Interviewer: The target is a yippee-like protein from flowering plants, with this sequence: MGRLYIETVQNSGGEGGEGRVRKIFKCKWCKVEFASYYDILSKDFQGRFGRAYLFRNVVNISLGPSEERLLVSGWHTVCDIYCTSCQQILGWKYEKAYEESQKYKEGMYILEKERMLKEGW

The starting binder is a nanobody, numbered sequentially along its chain: QVQLVESGGGLVQAGGSLRLSCAASGRTSRLYAMGWFRQAPGKEREFVAAINLSSGSTYYADSVKGRFTISRDNAKNTVYLQMNSLKPEDTAVYYCAAGEGDDFQVNVSSQFNYWGQGTQVTVSS

Modelled complex:
Amino acid sequence: MGRLYIETVQNSGGEGGEGRVRKIFKCKWCKVEFASYYDILSKDFQGRFGRAYLFRNVVNISLGPSEERLLVSGWHTVCDIYCTSCQQILGWKYEKAYEESQKYKEGMYILEKERMLKEGW
Amino acid sequence: QVQLVESGGGLVQAGGSLRLSCAASGRTSRLYAMGWFRQAPGKEREFVAAINLSSGSTYYADSVKGRFTISRDNAKNTVYLQMNSLKPEDTAVYYCAAGEGDDFQVNVSSQFNYWGQGTQVTVSS
């Protein structure tokens, strides 16, 4: 059994002696923090349950089993991701993309917009 | 809303060919993939083929690979399934499906948003 550990999302701290507004995505249900707005790589994704964003870094999630899936963009190895606090499914993590044009997604995370709240804007 | 209309089904001898068509109408600009599934009596609906409407990449079930070809028209509103070297085991109702989600599983029927009414393909021995 793994030990639960809750982190605080690291936002961009400052620009030239000033901080940016802290913009965080949080679990819709239990409010733990998942990701910084500034780690969005793309807003052009669409998951099964609505709009989804691709992130370079996500915290406070646990990984489901690794599975091969035939996606619209070809074969990938992915795992579903869940909130570590409340176990709600949030999206998925790309582990391997078999098509060269899709390899930019490896190691990146999809969080579905309808499963998150925004803080800071 | 998207409507899908299949055509081209029928009765054919084993070894023969058929070409199915599926025309999509309505708000088609958000479709990311279209595909074909089939269902024989007493069996679950199974994946046949899919095409990524943007890239043109195609995917096939192992049981039809090399015999069936999925393609699309230039407007990306109509997809075709060319079925060659047909076998009695290919007998089924063939359904066209379309999906809006990016990176959904194209070989899982529950992942698709829109379905046609189906067209019967019967392959006699």

How does it sit?

Designer: Every structure and outcome here is a computed prediction, untested by experiment. The binder's CDR3 runs along the target's Leu70 to Ser73, with Phe104 and Val106 making backbone hydrogen bonds. Its Asp103 hydrogen-bonds to the target's Ser73 and Tyr94 and forms a salt bridge with Lys105, while its Asp102 lies against Phe45. The binder's Ala33, Asn52 and Tyr59 gather around the target's Val72.

Interviewer: What happens to binding if we go with D102I/V106A, both in CDR3?

Designer: It's predicted to be roughly unchanged. Ile102 keeps the contact with the target's Phe45 and the backbone bond to Gln46, and adds one to Asp44. The smaller Ala106 keeps its backbone bond to the target's Leu70 but no longer reaches Leu71, and the binder's Asp103 loses its bond to the Ser73 backbone. Gains and losses may cancel. The starting design remains the parent.

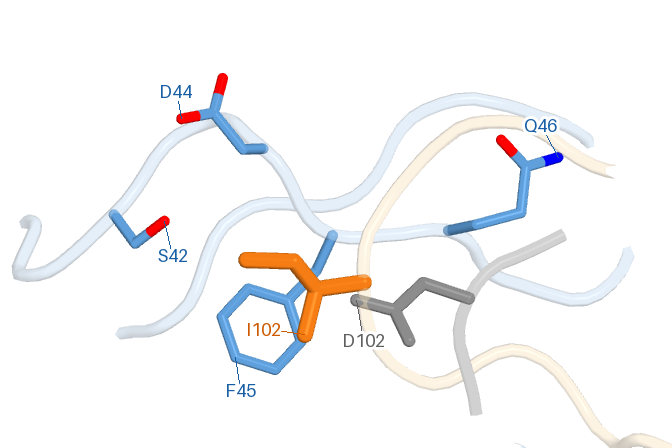
D102I near the target's Asp44, Phe45 and Gln46, with the old side chain gray, the new one orange and target residues blue. These views use one predicted model apiece and draw its polar contacts as dashes; the text goes by what most predictions agree on, which may be fewer bonds.

Interviewer: Suppose Q105W were introduced into CDR3. What would happen?

Designer: Binding would probably weaken sharply, so the parent stays. The binder's Gln105 rests against the target's Arg69; tryptophan keeps that contact and reaches Arg48 too. The contacts don't explain the loss, though a large, rigid ring may be hard to accommodate here.

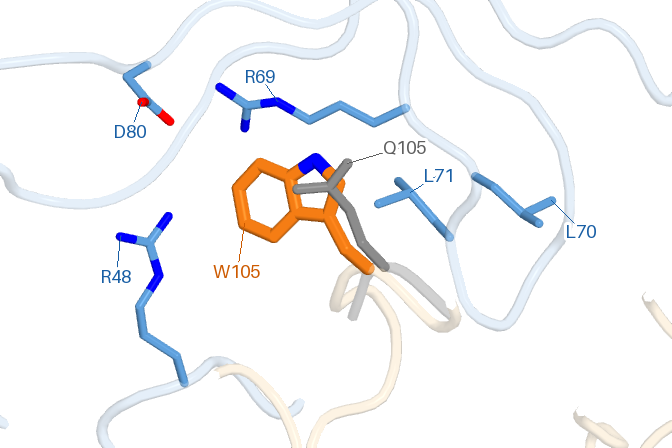
Q105W beside the target's Arg48, Arg69 and Leu71.

Interviewer: Any binding benefit from D102S on its own?

Designer: Yes, a predicted benefit, and this candidate becomes the parent. Ser102 gives up aspartate's contacts with the target's Phe45 and Gln46 and hydrogen-bonds to the backbone of Asp44 instead. Removing a negative charge near that acidic residue plausibly lets the loop settle against it.

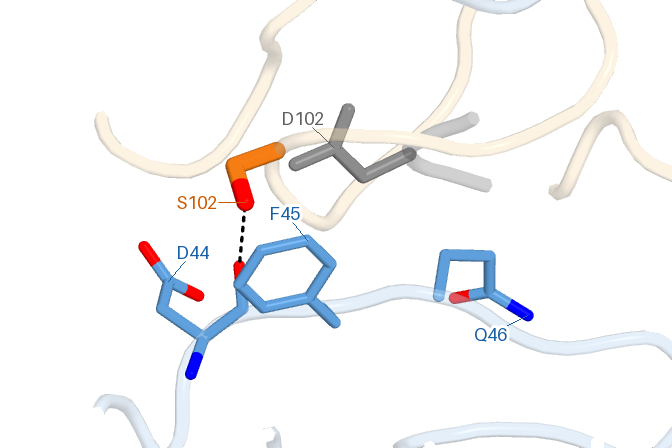
D102S with the target's Asp44, Phe45 and Gln46.

Interviewer: What if we go with Y32W/D103S, in CDR1 and CDR3?

Designer: Predicted binding gets much weaker, and we keep the parent. There, the binder's Tyr32 hydrogen-bonds to the target's Asp44, which tryptophan only grazes. Ser103 touches the target's Trp92 but loses the hydrogen bonds to Val72, Ser73 and Tyr94 and the salt bridge to Lys105. A short, neutral side chain is a poor substitute in that network, although either replacement could contribute.

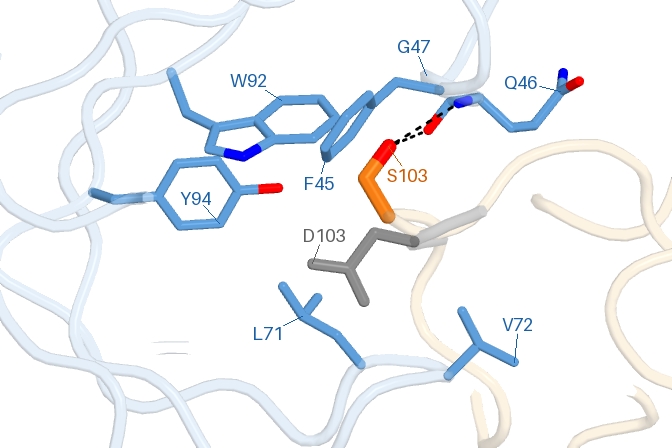
D103S among the target's Phe45, Leu71, Trp92 and Tyr94.

Interviewer: Suppose we introduced Y32K/A33L, both in CDR1?

Designer: Binding would likely be far weaker, so neither is kept. Lys32 only brushes the target's Asp44, and Leu33 loses alanine's contact with Val72. The binder's Asn52 also loosens from Val72 and its Tyr59 from Gly74, while its Arg30 gains a salt bridge to Asp44 and its Gln111 meets Gly47 and Arg48. That suggests a shifted binder, perhaps because leucine outgrows alanine's space.

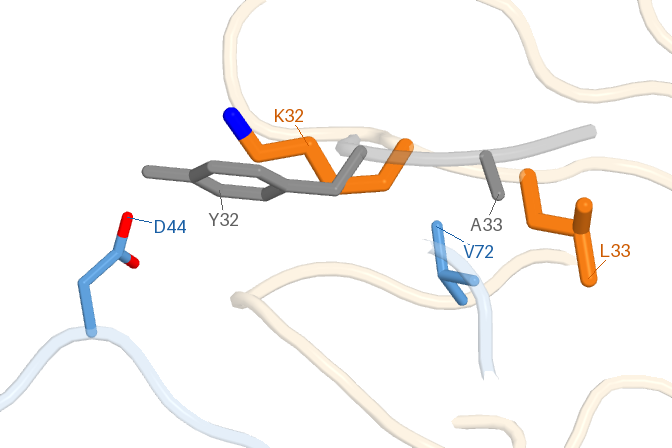
Y32K/A33L near the target's Asp44 and Val72.

Interviewer: Any benefit from the CDR3 pair D103V/Q111D?

Designer: None. It's a large predicted liability, and the parent stands. Val103 lies against the target's Phe45 and Trp92 and makes a backbone bond to Gln46, but its hydrocarbon side chain can't engage Ser73, Tyr94 or Lys105 as aspartate does. Asp111 loses glutamine's faint contact around the target's Arg48, and the binder's Ala33 and Asn52 no longer nestle against Val72.

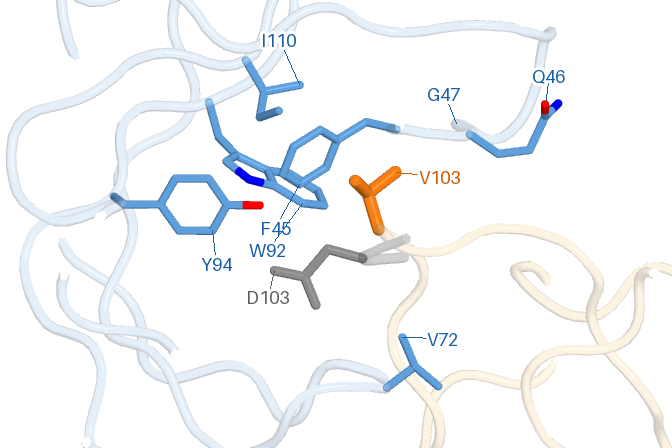
D103V among the target's Phe45, Gln46, Trp92 and Tyr94.

Interviewer: What happens with the neighbouring replacements S102N/D103E?

Designer: Predicted binding improves, making this the new parent. Asn102 hydrogen-bonds to the backbones of the target's Asp44 and Gln46 and regains the Phe45 contact that serine lacks. Glu103 loses aspartate's bonds to the Val72 and Ser73 backbones but retains the side-chain links to Ser73, Tyr94 and Lys105. Its extra length also brings it against Trp92 and Tyr94. Both look compatible, and the credit can't be divided.

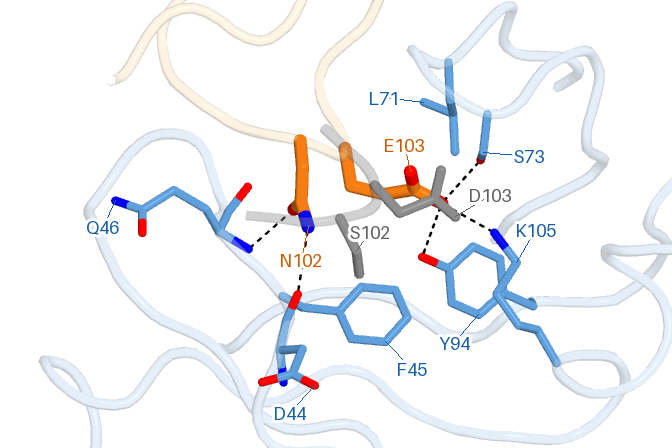
S102N/D103E with the target's Asp44, Gln46, Ser73, Tyr94 and Lys105.

Interviewer: Suppose E103L/Q105F went into that loop?

Designer: Binding would be expected to fall steeply, and the parent is retained. The prediction finds no reliable placement for this candidate, so its contacts can't be read. Chemically, leucine removes the charge paired with the target's Lys105, and phenylalanine puts a ring where glutamine meets Arg69. Either might be responsible.

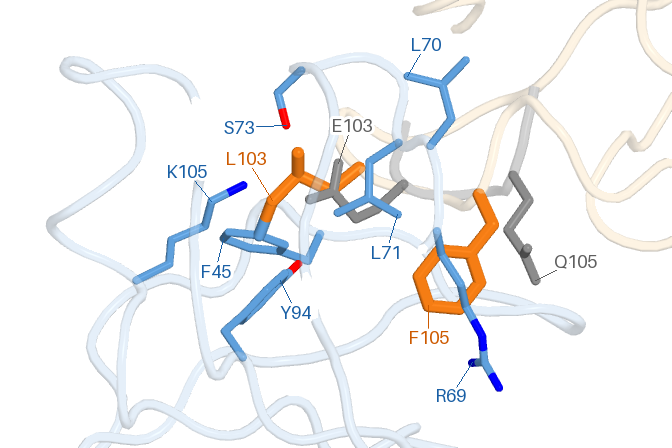
E103L/Q105F with the target's Arg69, Ser73, Tyr94 and Lys105.

Interviewer: Any benefit from N52S/N102L, in CDR2 and CDR3?

Designer: No, binding is predicted to weaken, so both are dropped. The shorter Ser52 loses asparagine's hydrogen bond to the target's Val72 backbone. Leu102 sits against the target's Phe45 and Gln46, but its side chain cannot hydrogen-bond. The binder's Glu103 also trades its hold on Trp92 and Tyr94 for backbone bonds to Val72 and Ser73. Lost polar contacts at either replaced position could explain the decline.

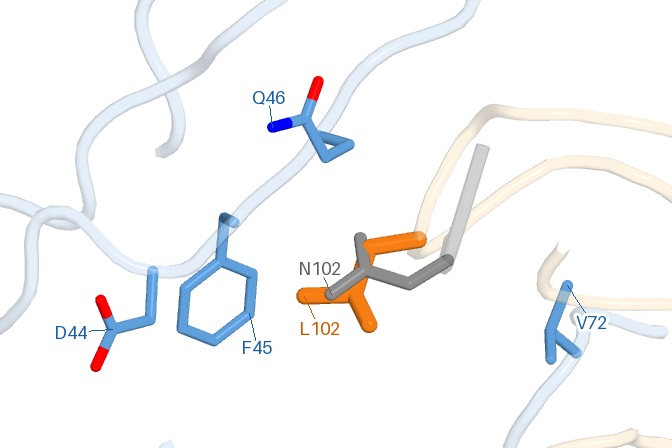
N102L near the target's Asp44, Phe45 and Gln46.

Interviewer: What happens if we go with E103D/Q111E in CDR3?

Designer: The prediction improves, and this becomes the parent. Asp103 gives up the target's Trp92 and Gln46 but keeps the links to Ser73, Tyr94 and Lys105 and recovers a bond to the Ser73 backbone. Glu111 rests against the target's Arg48, which glutamine hardly reaches; opposite charges may help, though no salt bridge appears. The binder's Asn102 now bonds to Asp44 and Gln46 through its backbone alone, and its Phe104 gains contact with Gln46. Neither replacement can take sole credit.

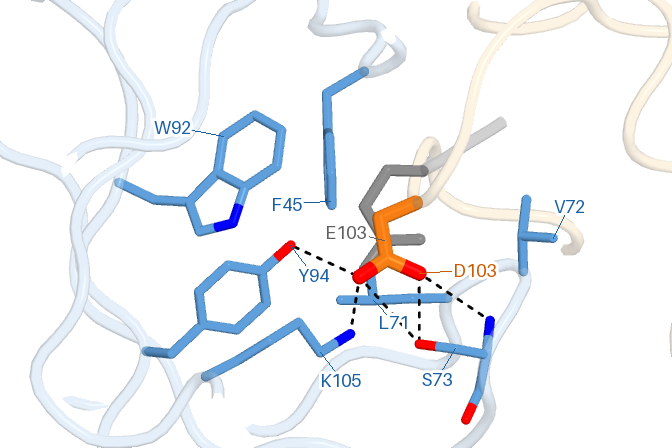
E103D among the target's Ser73, Trp92, Tyr94 and Lys105.

Interviewer: Suppose R30S were introduced into CDR1?

Designer: Binding would probably weaken, so arginine stays. The binder's Arg30 is close to the target's Arg51, and removing a like charge might seem helpful. But Ser30 makes no lasting contact, the binder's Phe104 loses Gln46, and its Asn102 changes how it bonds to Asp44, although Asn52 fits closer to Val72. Arginine may support the loops indirectly; the contacts leave the reason unclear.

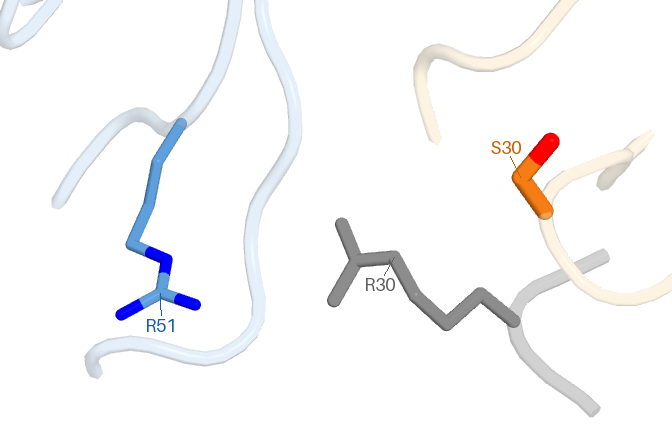
R30S and the target's Arg51.

Interviewer: Any benefit from Q105Y in CDR3?

Designer: None, it's a major predicted liability, and the parent is unchanged. Tyr105 keeps glutamine's contact with the target's Arg69, adds hydrogen bonds to Arg48 and Arg69, and touches Leu71. Meanwhile, the backbone bond to the target's Gln46 passes from the binder's Asn102 to Asp103. As with tryptophan, added contacts accompany a poorer prediction, so I infer that a bulky ring disturbs the loop's fit.

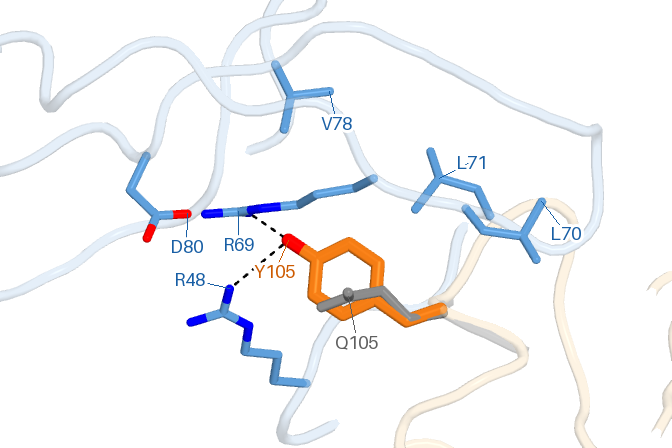
Q105Y beside the target's Arg48, Arg69 and Leu71.

Interviewer: What about going with D103N/N107P, also in CDR3?

Designer: Predicted binding drops heavily, and neither carries forward. No dependable bound arrangement emerges. Asn103 resembles aspartate in shape but lacks the charge for the target's Lys105. Pro107 replaces an asparagine that touches the target's Leu70, and it constrains the backbone right beside the binder's Val106. Both are plausible causes.

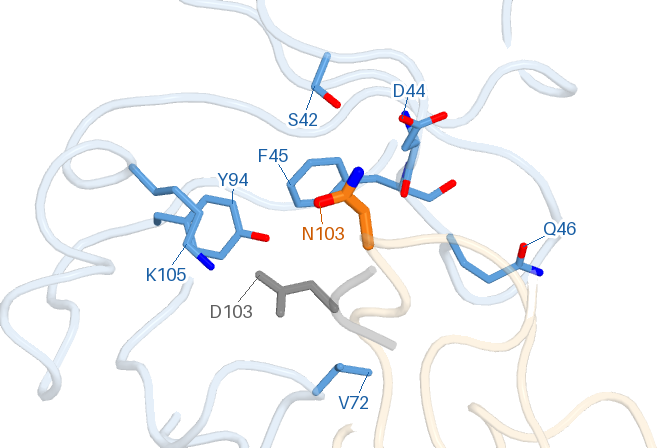
D103N laid onto the parent's pose, near the target's Phe45, Tyr94 and Lys105.

Interviewer: Suppose Y32K were introduced alone?

Designer: Probably little change in binding, so the parent stays. Its Tyr32 only skims the target's Asp44 and Val72, whereas Lys32 forms a salt bridge with Asp44, and the binder's Asn102 gains a bond to that residue's backbone. The cost of taking charges out of water may offset the attraction. This casts suspicion on A33L in the earlier pair, although the parent there differs.

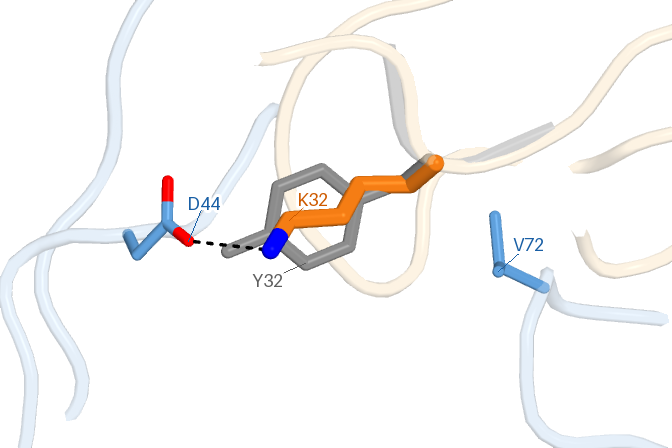
Y32K with the target's Asp44 and Val72.

Interviewer: Any benefit from Q105E/N113G in CDR3?

Designer: No, it's a predicted liability, and we keep the parent. Glu105 preserves the contact with the target's Arg69 and adds a salt bridge, while Gly113 loses asparagine's slight touch on Gln46. Those contacts don't account for the decline. Glycine may loosen the loop, or the extra charge may cost more than it returns.

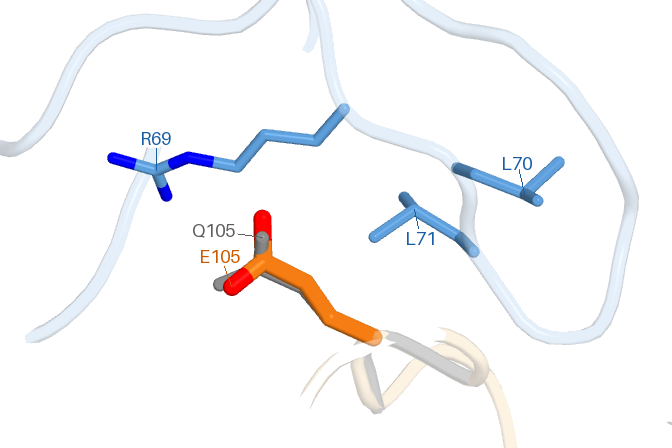
Q105E near the target's Arg69, Leu70 and Leu71.

Interviewer: Which design is best overall?

Designer: The parent produced by E103D/Q111E. Its net difference from the start is D102N/Q111E, and it is predicted to bind far better, with a confidently modelled interface: QVQLVESGGGLVQAGGSLRLSCAASGRTSRLYAMGWFRQAPGKEREFVAAINLSSGSTYYADSVKGRFTISRDNAKNTVYLQMNSLKPEDTAVYYCAAGEGNDFQVNVSSEFNYWGQGTQVTVSS

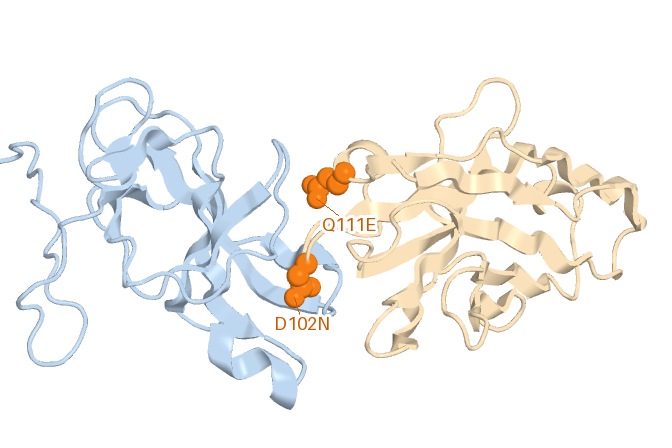
The whole final complex, with the target pale blue, the binder pale orange and the side chains that differ from the start as orange spheres.

Interviewer: So what does this target want from a binder?

Designer: The predictions favor a CDR3 that bonds along the target's backbone at Leu70 and Val72, with hydrophobic Phe104 and Val106 covering that stretch. They favor an acid at binder position 103, facing the target's Ser73, Tyr94 and Lys105: every candidate without one fares much worse, though each also carries another replacement. Position 102 suits a small, neutral, polar residue beside the target's Asp44, and glutamate at 111 appears to suit Arg48.

Around the target's Val72, they favor keeping the binder's small Ala33 and hydrogen-bonding Asn52, along with Tyr59, which is never varied. The binder's Arg30 and Gln105 are also best left in place. The predictions argue against aromatic rings at 105, possibly against proline at 107, and against assuming that an extra salt bridge will improve predicted binding.